Q: The target is a VapC family toxin of a type II toxin-antitoxin system, from an unclassified Rhizobium.

Target sequence: MYLIDTNVLSEFRKLLTGRADQSFSRWFEGVAIEQLHVSVMTLFEIEYGILRLQRYDARQASVLSDWFEQAKTQMQGRIIDIDRAIALRCAALHIPDPRSRRDSFIGATALIHGLTLLTRNVGDFKGMGVEIIDPWQAPA

Starting minibinder: MSYLEALRDAVRKYGSQASLTVKGFQLLSFVSAYRSRNLERAKSILRQMSDSDREVAREAIRRLGMDIDEFERLVREA

Computed backbone of the complex, before any changes:
Amino acid sequence: MYLIDTNVLSEFRKLLTGRADQSFSRWFEGVAIEQLHVSVMTLFEIEYGILRLQRYDARQASVLSDWFEQAKTQMQGRIIDIDRAIALRCAALHIPDPRSRRDSFIGATALIHGLTLLTRNVGDFKGMGVEIIDPWQAPA
Amino acid sequence: MSYLEALRDAVRKYGSQASLTVKGFQLLSFVSAYRSRNLERAKSILRQMSDSDREVAREAIRRLGMDIDEFERLVREA
């Protein structure tokens, strides 16, 4: 069972167009979509990016928004909110050394729910005790 | 013949409807649910699909060699 970040979810958008990274595509061949979970932090990041894009390219922002609505529909039941347990674990991840709050919320979500984190940014999560896979570099 | 290549070929055959890039996650989710025998989830996704989306899904099922009779039963129930 996996938790995906923004980069992973964005790469999924490219899978059927053939524009996704080759190693990522091979890794996906072995994964059921029902194993994938997403944090509300990732939903925030994608929505924020779409809202910013609307100011420069409303047509592309509309395409991404339609895609994002579909992604949210298909992920229903596997979108993880930040609850009290995640918030408290997130605080603990800043001791002894502070971290990015975004990264610690994602890491805390993975820890509380017993999920393997799929991310390209492996270094950002080192030392949290989270199991991590980089699907751009993982063996198939 | 890879899983993703079969899906891409199904999209190419019927996916001249340019909106399939928007709905690619829907197709992936349907086929994943169907392959995993999660038939209630698969039926739920079929209810969201247009007739043209269902044609792409049917072609994907055929190309992957999955049970086409069960697929048609799910379509009737959706």
């Amino acid at each position: 069972m996996y938790l995906i970040d923004t980069n992973v979810l964005s790469e999924f958008r490219k899978l059927l167009t053939g524009r996704a990274d080759q190693s990522f595509s091979r890794w996906f061949e072995g994964v059921a979509i029902e194993q994938l979970h997403v944090s509300v932090m990732t939903l925030f990041e994608i929505e924020y990016g779409i809202l910013r894009l609307q100011r420069y390219d409303a047509r592309q922002a509309s395409v991404l928004s339609d895609w994002f609505e579909q992604a949210k529909t298909q992920m229903q039941g596997r979108i993880i909110d930040i609850d009290r347990a995640i918030a408290l674990r997130c605080a603990a991840l800043h001791i002894p050394d502070p971290r990015s709050r975004r990264d610690s919320f994602i890491g805390a979500t993975a820890l509380i729910h017993g999920l393997t984190l799929l991310t390209r940014n492996v270094g950002d999560f080192k030392g949290m005790g989270v199991e991590i896979i980089d699907p751009w570099q993982a063996p198939a | 013949m890879s899983y993703l290549e079969a899906l891409r070929d199904a999209v190419r055959k019927y996916g001249s409807q340019a909106s399939l890039t928007v709905k690619g996650f829907q197709l992936l989710s349907f086929v994943s649910a169907y392959r995993s025998r999660n038939l209630e989830r698969a039926k739920s996704i079929l209810r969201q699909m247009s007739d043209s989306d269902r044609e792409v899904a049917r072609e994907a099922i055929r190309r992957l060699g999955m049970d086409i009779d069960e697929f048609e039963r799910l379509v009737r129930e959706a």

A: All structures and binding outcomes here are computed predictions, not measurements.

Q: Binder Arg35, in helix 2, only grazes target Glu29 and Val31. What does Arg35Glu do?

A: It is predicted to weaken binding greatly. Glu35 makes no lasting contact, and binder Ser32 loses its hydrogen bond to target Ile33. The new negative charge may be repelled by target Glu29.

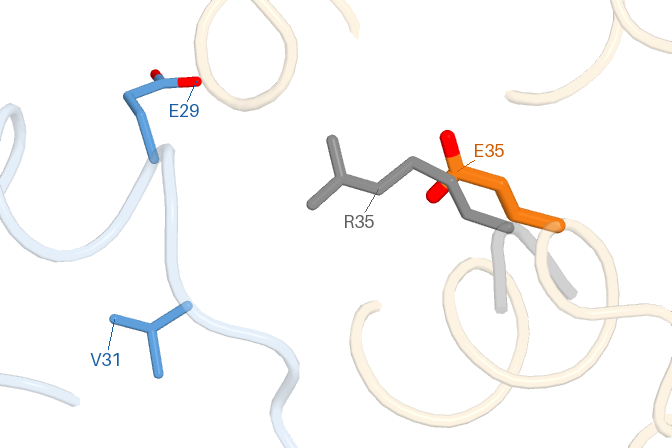
Arg35Glu, with the old side chain gray, the new one orange, and target Glu29 and Val31 blue. Dashes in these pictures mark polar contacts in a single prediction; the discussion ignores those that don't recur across predictions.

Q: In the same helix, Lys23 brushes target Gln70, while Ser32 hydrogen-bonds to target Glu34 and the Ile33 backbone. What about Lys23Asn/Ser32Asn?

A: This variant underperforms badly in silico. Asn23 has no steady partner, and Asn32 loses both bonds. Asparagine may be too large for serine's spot, though the two changes are not separated.

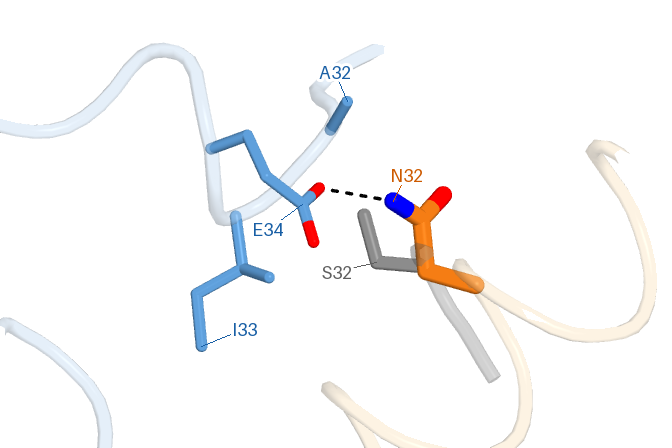
Ser32Asn beside target Ala32, Ile33 and Glu34.

Q: And Gly24Asn, where the binder's helix 2 barely meets target Leu16?

A: That is predicted to strengthen binding, giving a new best design so far. Asn24 rests against target Leu16 and hydrogen-bonds to Trp67 and the Arg13 backbone. Its amide probably reaches polar partners that glycine, lacking a side chain, cannot.

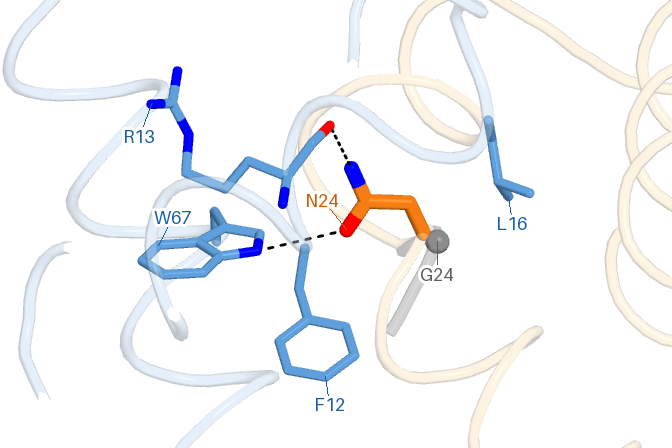
Gly24Asn among target Phe12, Arg13, Leu16 and Trp67.

Q: Keeping Asn24, what about Leu28Phe/Gln48Glu? Binder Leu28 lies against target Leu15, Leu16 and Phe28, and Gln48, in helix 3, hydrogen-bonds to target Gln74.

A: The pair is predicted to be deleterious. Glu48 keeps its bond, but the new ring trades target Phe28 for Phe12, and binder Ser32 and Ala33 lose bonds to target Ile33 and Glu34, respectively. The extra bulk may displace helix 2.

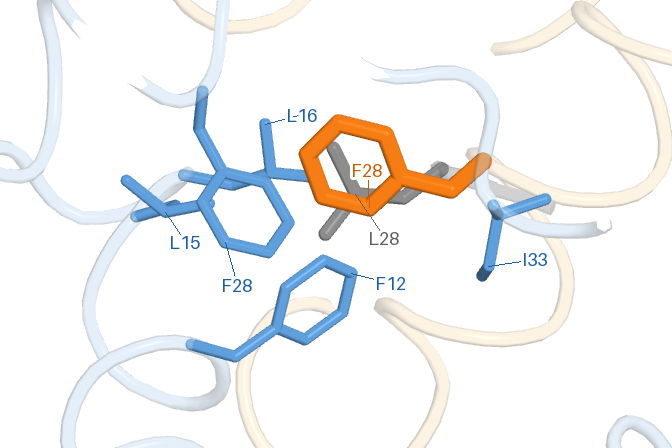
Leu28Phe with target Phe12, Leu15, Leu16, Phe28 and Ile33.

Q: How does Leu4Arg/Ser32Ala fare? Binder Leu4, in helix 1, contacts target Ser25, Phe28 and Glu29, and Ser32 bonds to target Ile33 and Glu34.

A: It is predicted to destabilize the complex severely, and the binder cannot be placed reliably. Losing either a hydrophobic contact or a hydrogen-bonding hydroxyl could be responsible.

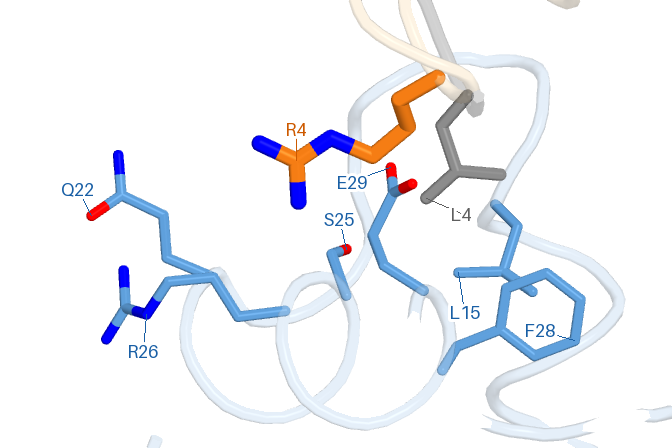
Leu4Arg laid onto the earlier pose, near target Ser25, Phe28 and Glu29.

Q: Binder Val22, in helix 2, sits against target Asp66. What happens with Val22Leu?

A: It is predicted to diminish binding. Leu22 still touches that aspartate, and binder Asn24 and Leu28 even gain contacts, so the contacts do not explain the result.

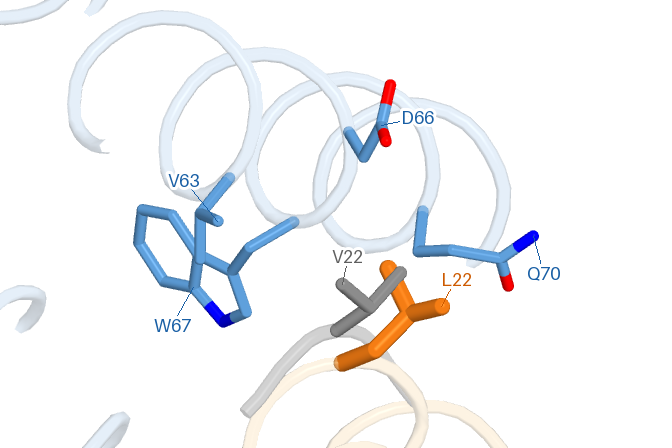
Val22Leu near target Val63, Asp66, Trp67 and Gln70.

Q: Binder Leu7, in helix 1, leans on target Leu16, and the backbone of binder Ala33 hydrogen-bonds to target Glu34. What about Leu7Lys/Ala33Arg?

A: This is predicted to be strongly deleterious, with no dependable binding arrangement. Charged lysine may suit the hydrophobic contact poorly, or arginine may crowd the interface.

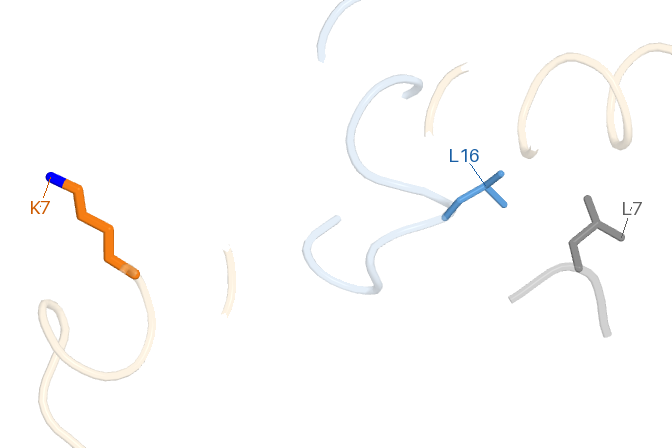
Leu7Lys laid onto the earlier pose, beside target Leu16.

Q: What of Asn24Ser/Ala33Lys? Binder Asn24 engages target Arg13, Leu16 and Trp67, and Ala33 has that backbone bond.

A: Together they are predicted to weaken binding sharply, leaving the binder's position uncertain. Serine may be too short to replace asparagine's bonds, and a long side chain at binder position 33 is again a suspect.

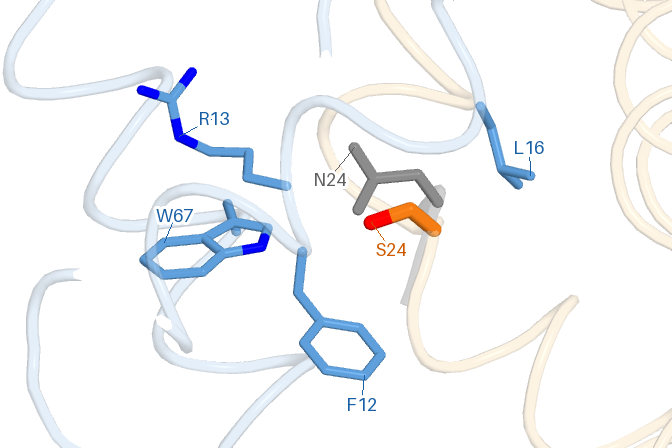
Asn24Ser among target Phe12, Arg13, Leu16 and Trp67.

Q: In the binder's helix 1, Tyr3 touches target Phe28 and Glu29, while Asp9 has no steady target contact. What does Tyr3Gln/Asp9Glu do?

A: It outperforms the best design so far in silico, and both changes carry forward. Gln3 keeps the contact with target Phe28 and a backbone bond to Glu29, while binder Glu9 remains unengaged. Binder Ser2 now rests against target Glu29, but Asn24 loses its bond to target Arg13. These shifts do not clearly explain the gain, and neither change can be credited alone.

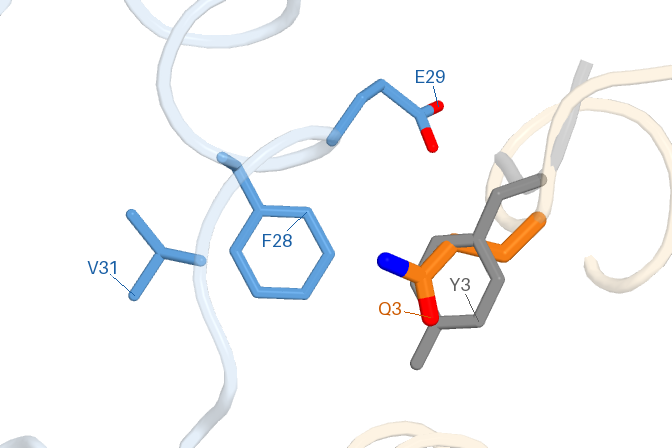
Tyr3Gln beside target Phe28, Glu29 and Val31.

Q: Binder Phe25, in helix 2, nestles among target Leu9, Phe12, Ile33, Ala71, Gln74 and Met75, and its neighbor Gln26 skims target Gln70 and Gln74. How about Phe25Val/Gln26Trp?

A: The variant is predicted to destabilize the complex greatly, and no trustworthy pose emerges. Valine probably underfills this largely hydrophobic pocket, although bulky tryptophan could also interfere.

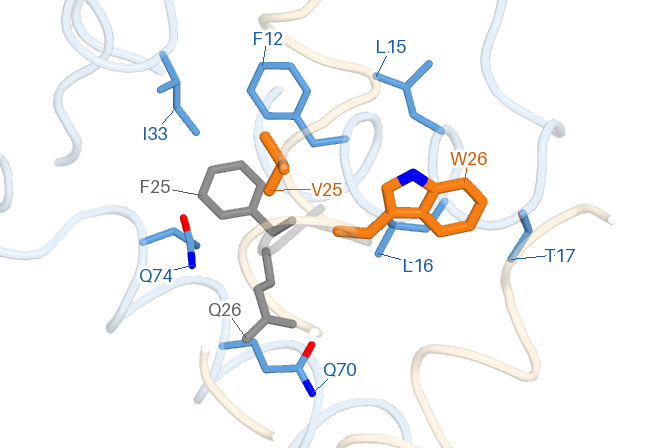
Phe25Val/Gln26Trp with target residues including Phe12, Ile33, Gln70 and Gln74.

Q: And Leu4Tyr/Arg8Tyr in helix 1? Leu4 now touches target Leu15, Ser25, Phe28 and Glu29, while Arg8 bonds to the target's Leu15 backbone and lies along Leu16.

A: It underperforms by a wide margin in silico. Tyr4 swaps packing against target Phe28 for a bond to its backbone, and Tyr8 only grazes target Leu16. Losing arginine's hydrogen bond or leucine's fit could account for the drop.

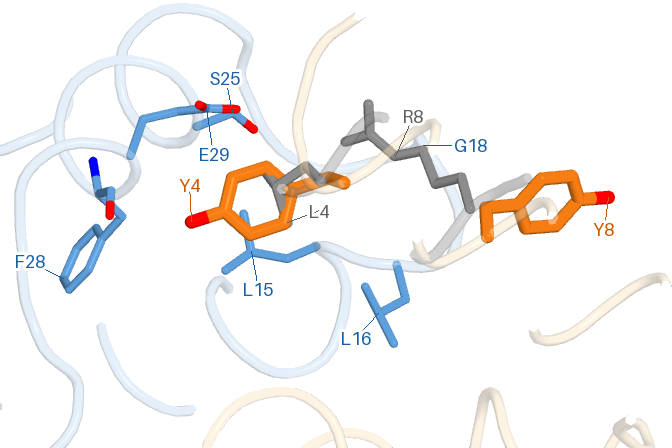
Leu4Tyr/Arg8Tyr with target Leu15, Leu16, Gly18, Ser25, Phe28 and Glu29.

Q: Leu4Arg/Ile45Thr replaces that same leucine and a helix 3 residue in faint contact with target Gln74. What follows?

A: It is predicted to diminish binding greatly, with no reliable placement. Since Ile45 is peripheral, suspicion falls on Arg4, though this pair cannot establish that.

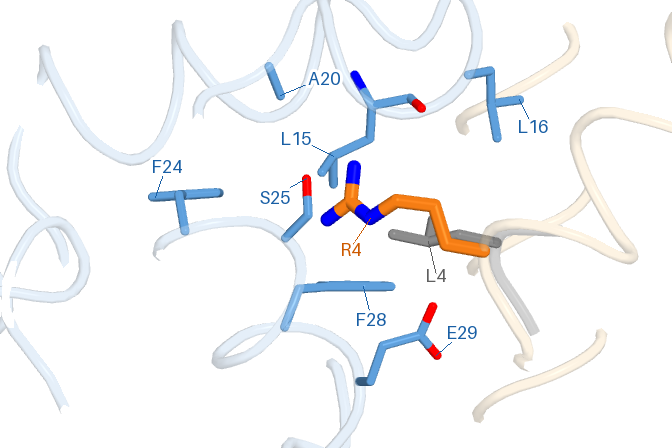
Leu4Arg laid onto the earlier pose, near target Leu15, Phe24, Phe28 and Glu29.

Q: What about Leu7Glu/Ala33Ser, at the binder's contact with target Leu16 and its backbone bond to target Glu34?

A: The combination is predicted to be highly deleterious, and the pose is unresolved. Serine is a modest substitution, and both variants at position 7 replace leucine with a charged residue, so lost hydrophobic contact is a plausible cause.

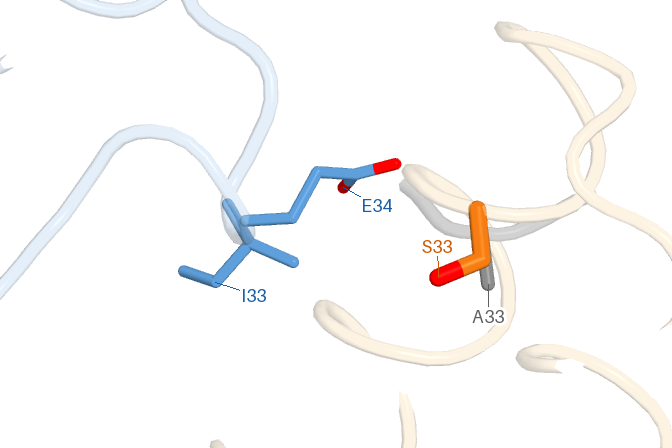
Ala33Ser beside target Ile33 and Glu34.

Q: Binder Leu20, in helix 2, covers target Leu16 and Thr17. How does Leu20Ala do?

A: It underperforms in silico. Ala20 scarcely reaches target Arg13, Leu16 and Thr17. Binder Asn24 gains bonds to the target backbone, but these apparently do not make up for the lost packing.

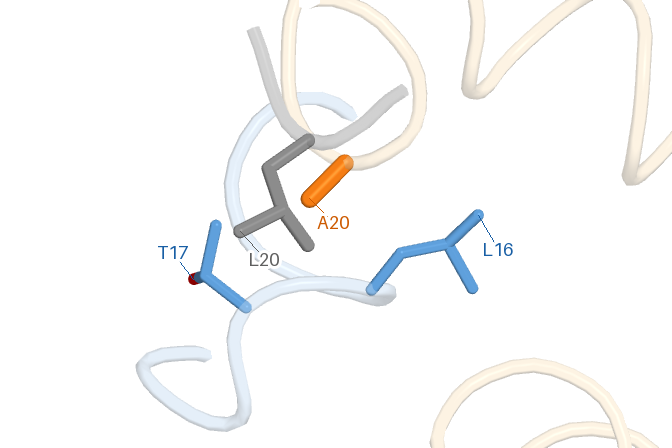
Leu20Ala beside target Leu16 and Thr17.

Q: What does Phe25Tyr do in the target pocket lined by Leu9, Phe12, Ile33 and Met75?

A: This single change is predicted to weaken binding drastically, and the binder has no convincing pose. The pocket probably lacks room or a polar partner for the added hydroxyl.

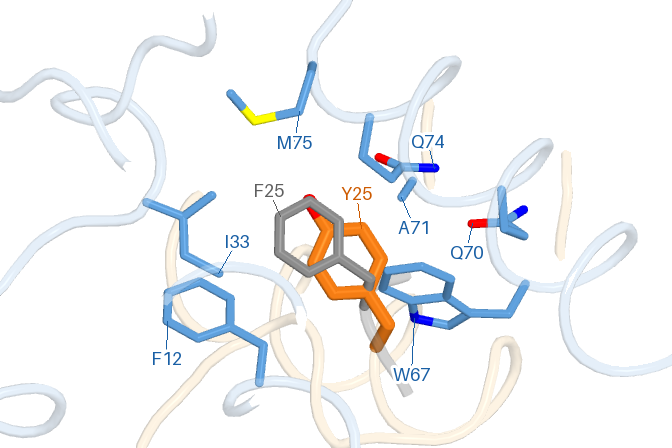
Phe25Tyr laid onto the earlier pose, among target Phe12, Ile33, Ala71, Gln74 and Met75.

Q: And Leu4Arg alone, where leucine meets target Leu15, Ser25, Phe28 and Glu29?

A: It is predicted to destabilize the complex severely, again without a reliable arrangement. This change could therefore suffice to explain both earlier pairs containing it. Despite target Glu29 nearby, the site seems to prefer compact hydrophobic packing to a long, charged side chain.

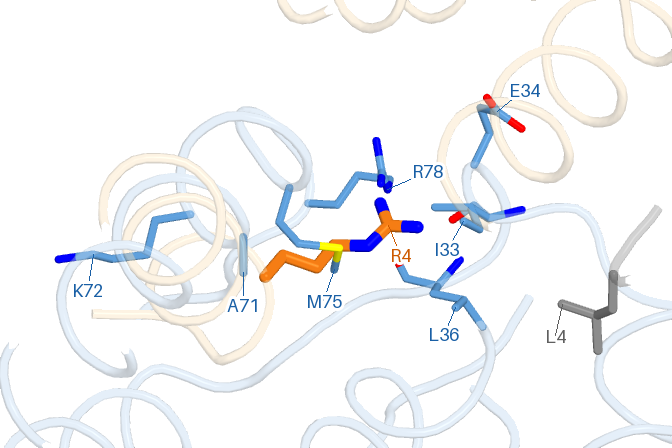
Leu4Arg laid onto the earlier pose, with target Ile33, Glu34, Met75 and Arg78.

Q: Which design is best overall?

A: The one carrying Tyr3Gln/Asp9Glu/Gly24Asn, which far outperforms the start in silico and has a confidently predicted interface.

Final sequence: MSQLEALREAVRKYGSQASLTVKNFQLLSFVSAYRSRNLERAKSILRQMSDSDREVAREAIRRLGMDIDEFERLVREA

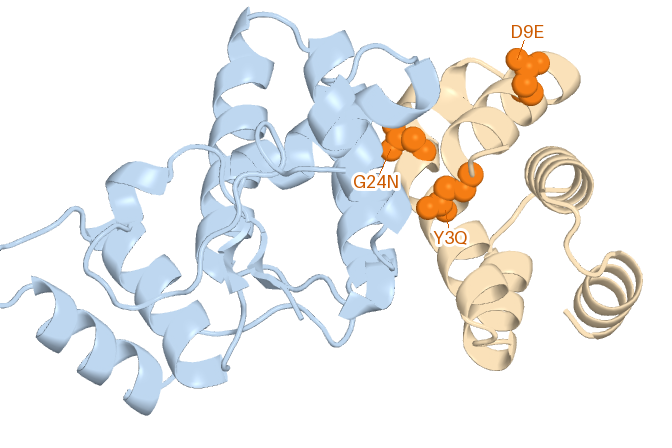
The final complex, with the target pale blue, the binder pale orange, and side chains that differ from the start as orange spheres.

Q: What does this target want from a binder?

A: The predictions favor a hydrophobic center: binder Phe25 in the pocket around target Phe12 and Met75, and binder leucines 4, 7, 20 and 28 over the target's Leu15, Leu16 and Phe28 patch. Around it they favor hydrogen bonds, from binder Asn24 to target Trp67, Arg8 to the target's Leu15 backbone, and a small Ser32 to target Ile33 and Glu34. Binder Gln3 and Glu9 are favored as a pair.

On the binder, they disfavor arginine at 4, glutamate at 35, tyrosine at 25, alanine at 20 and leucine at 22. Charge at 7, extra bulk at 28 and long basic side chains at 33 also look unfavorable, though that evidence comes only from combined changes.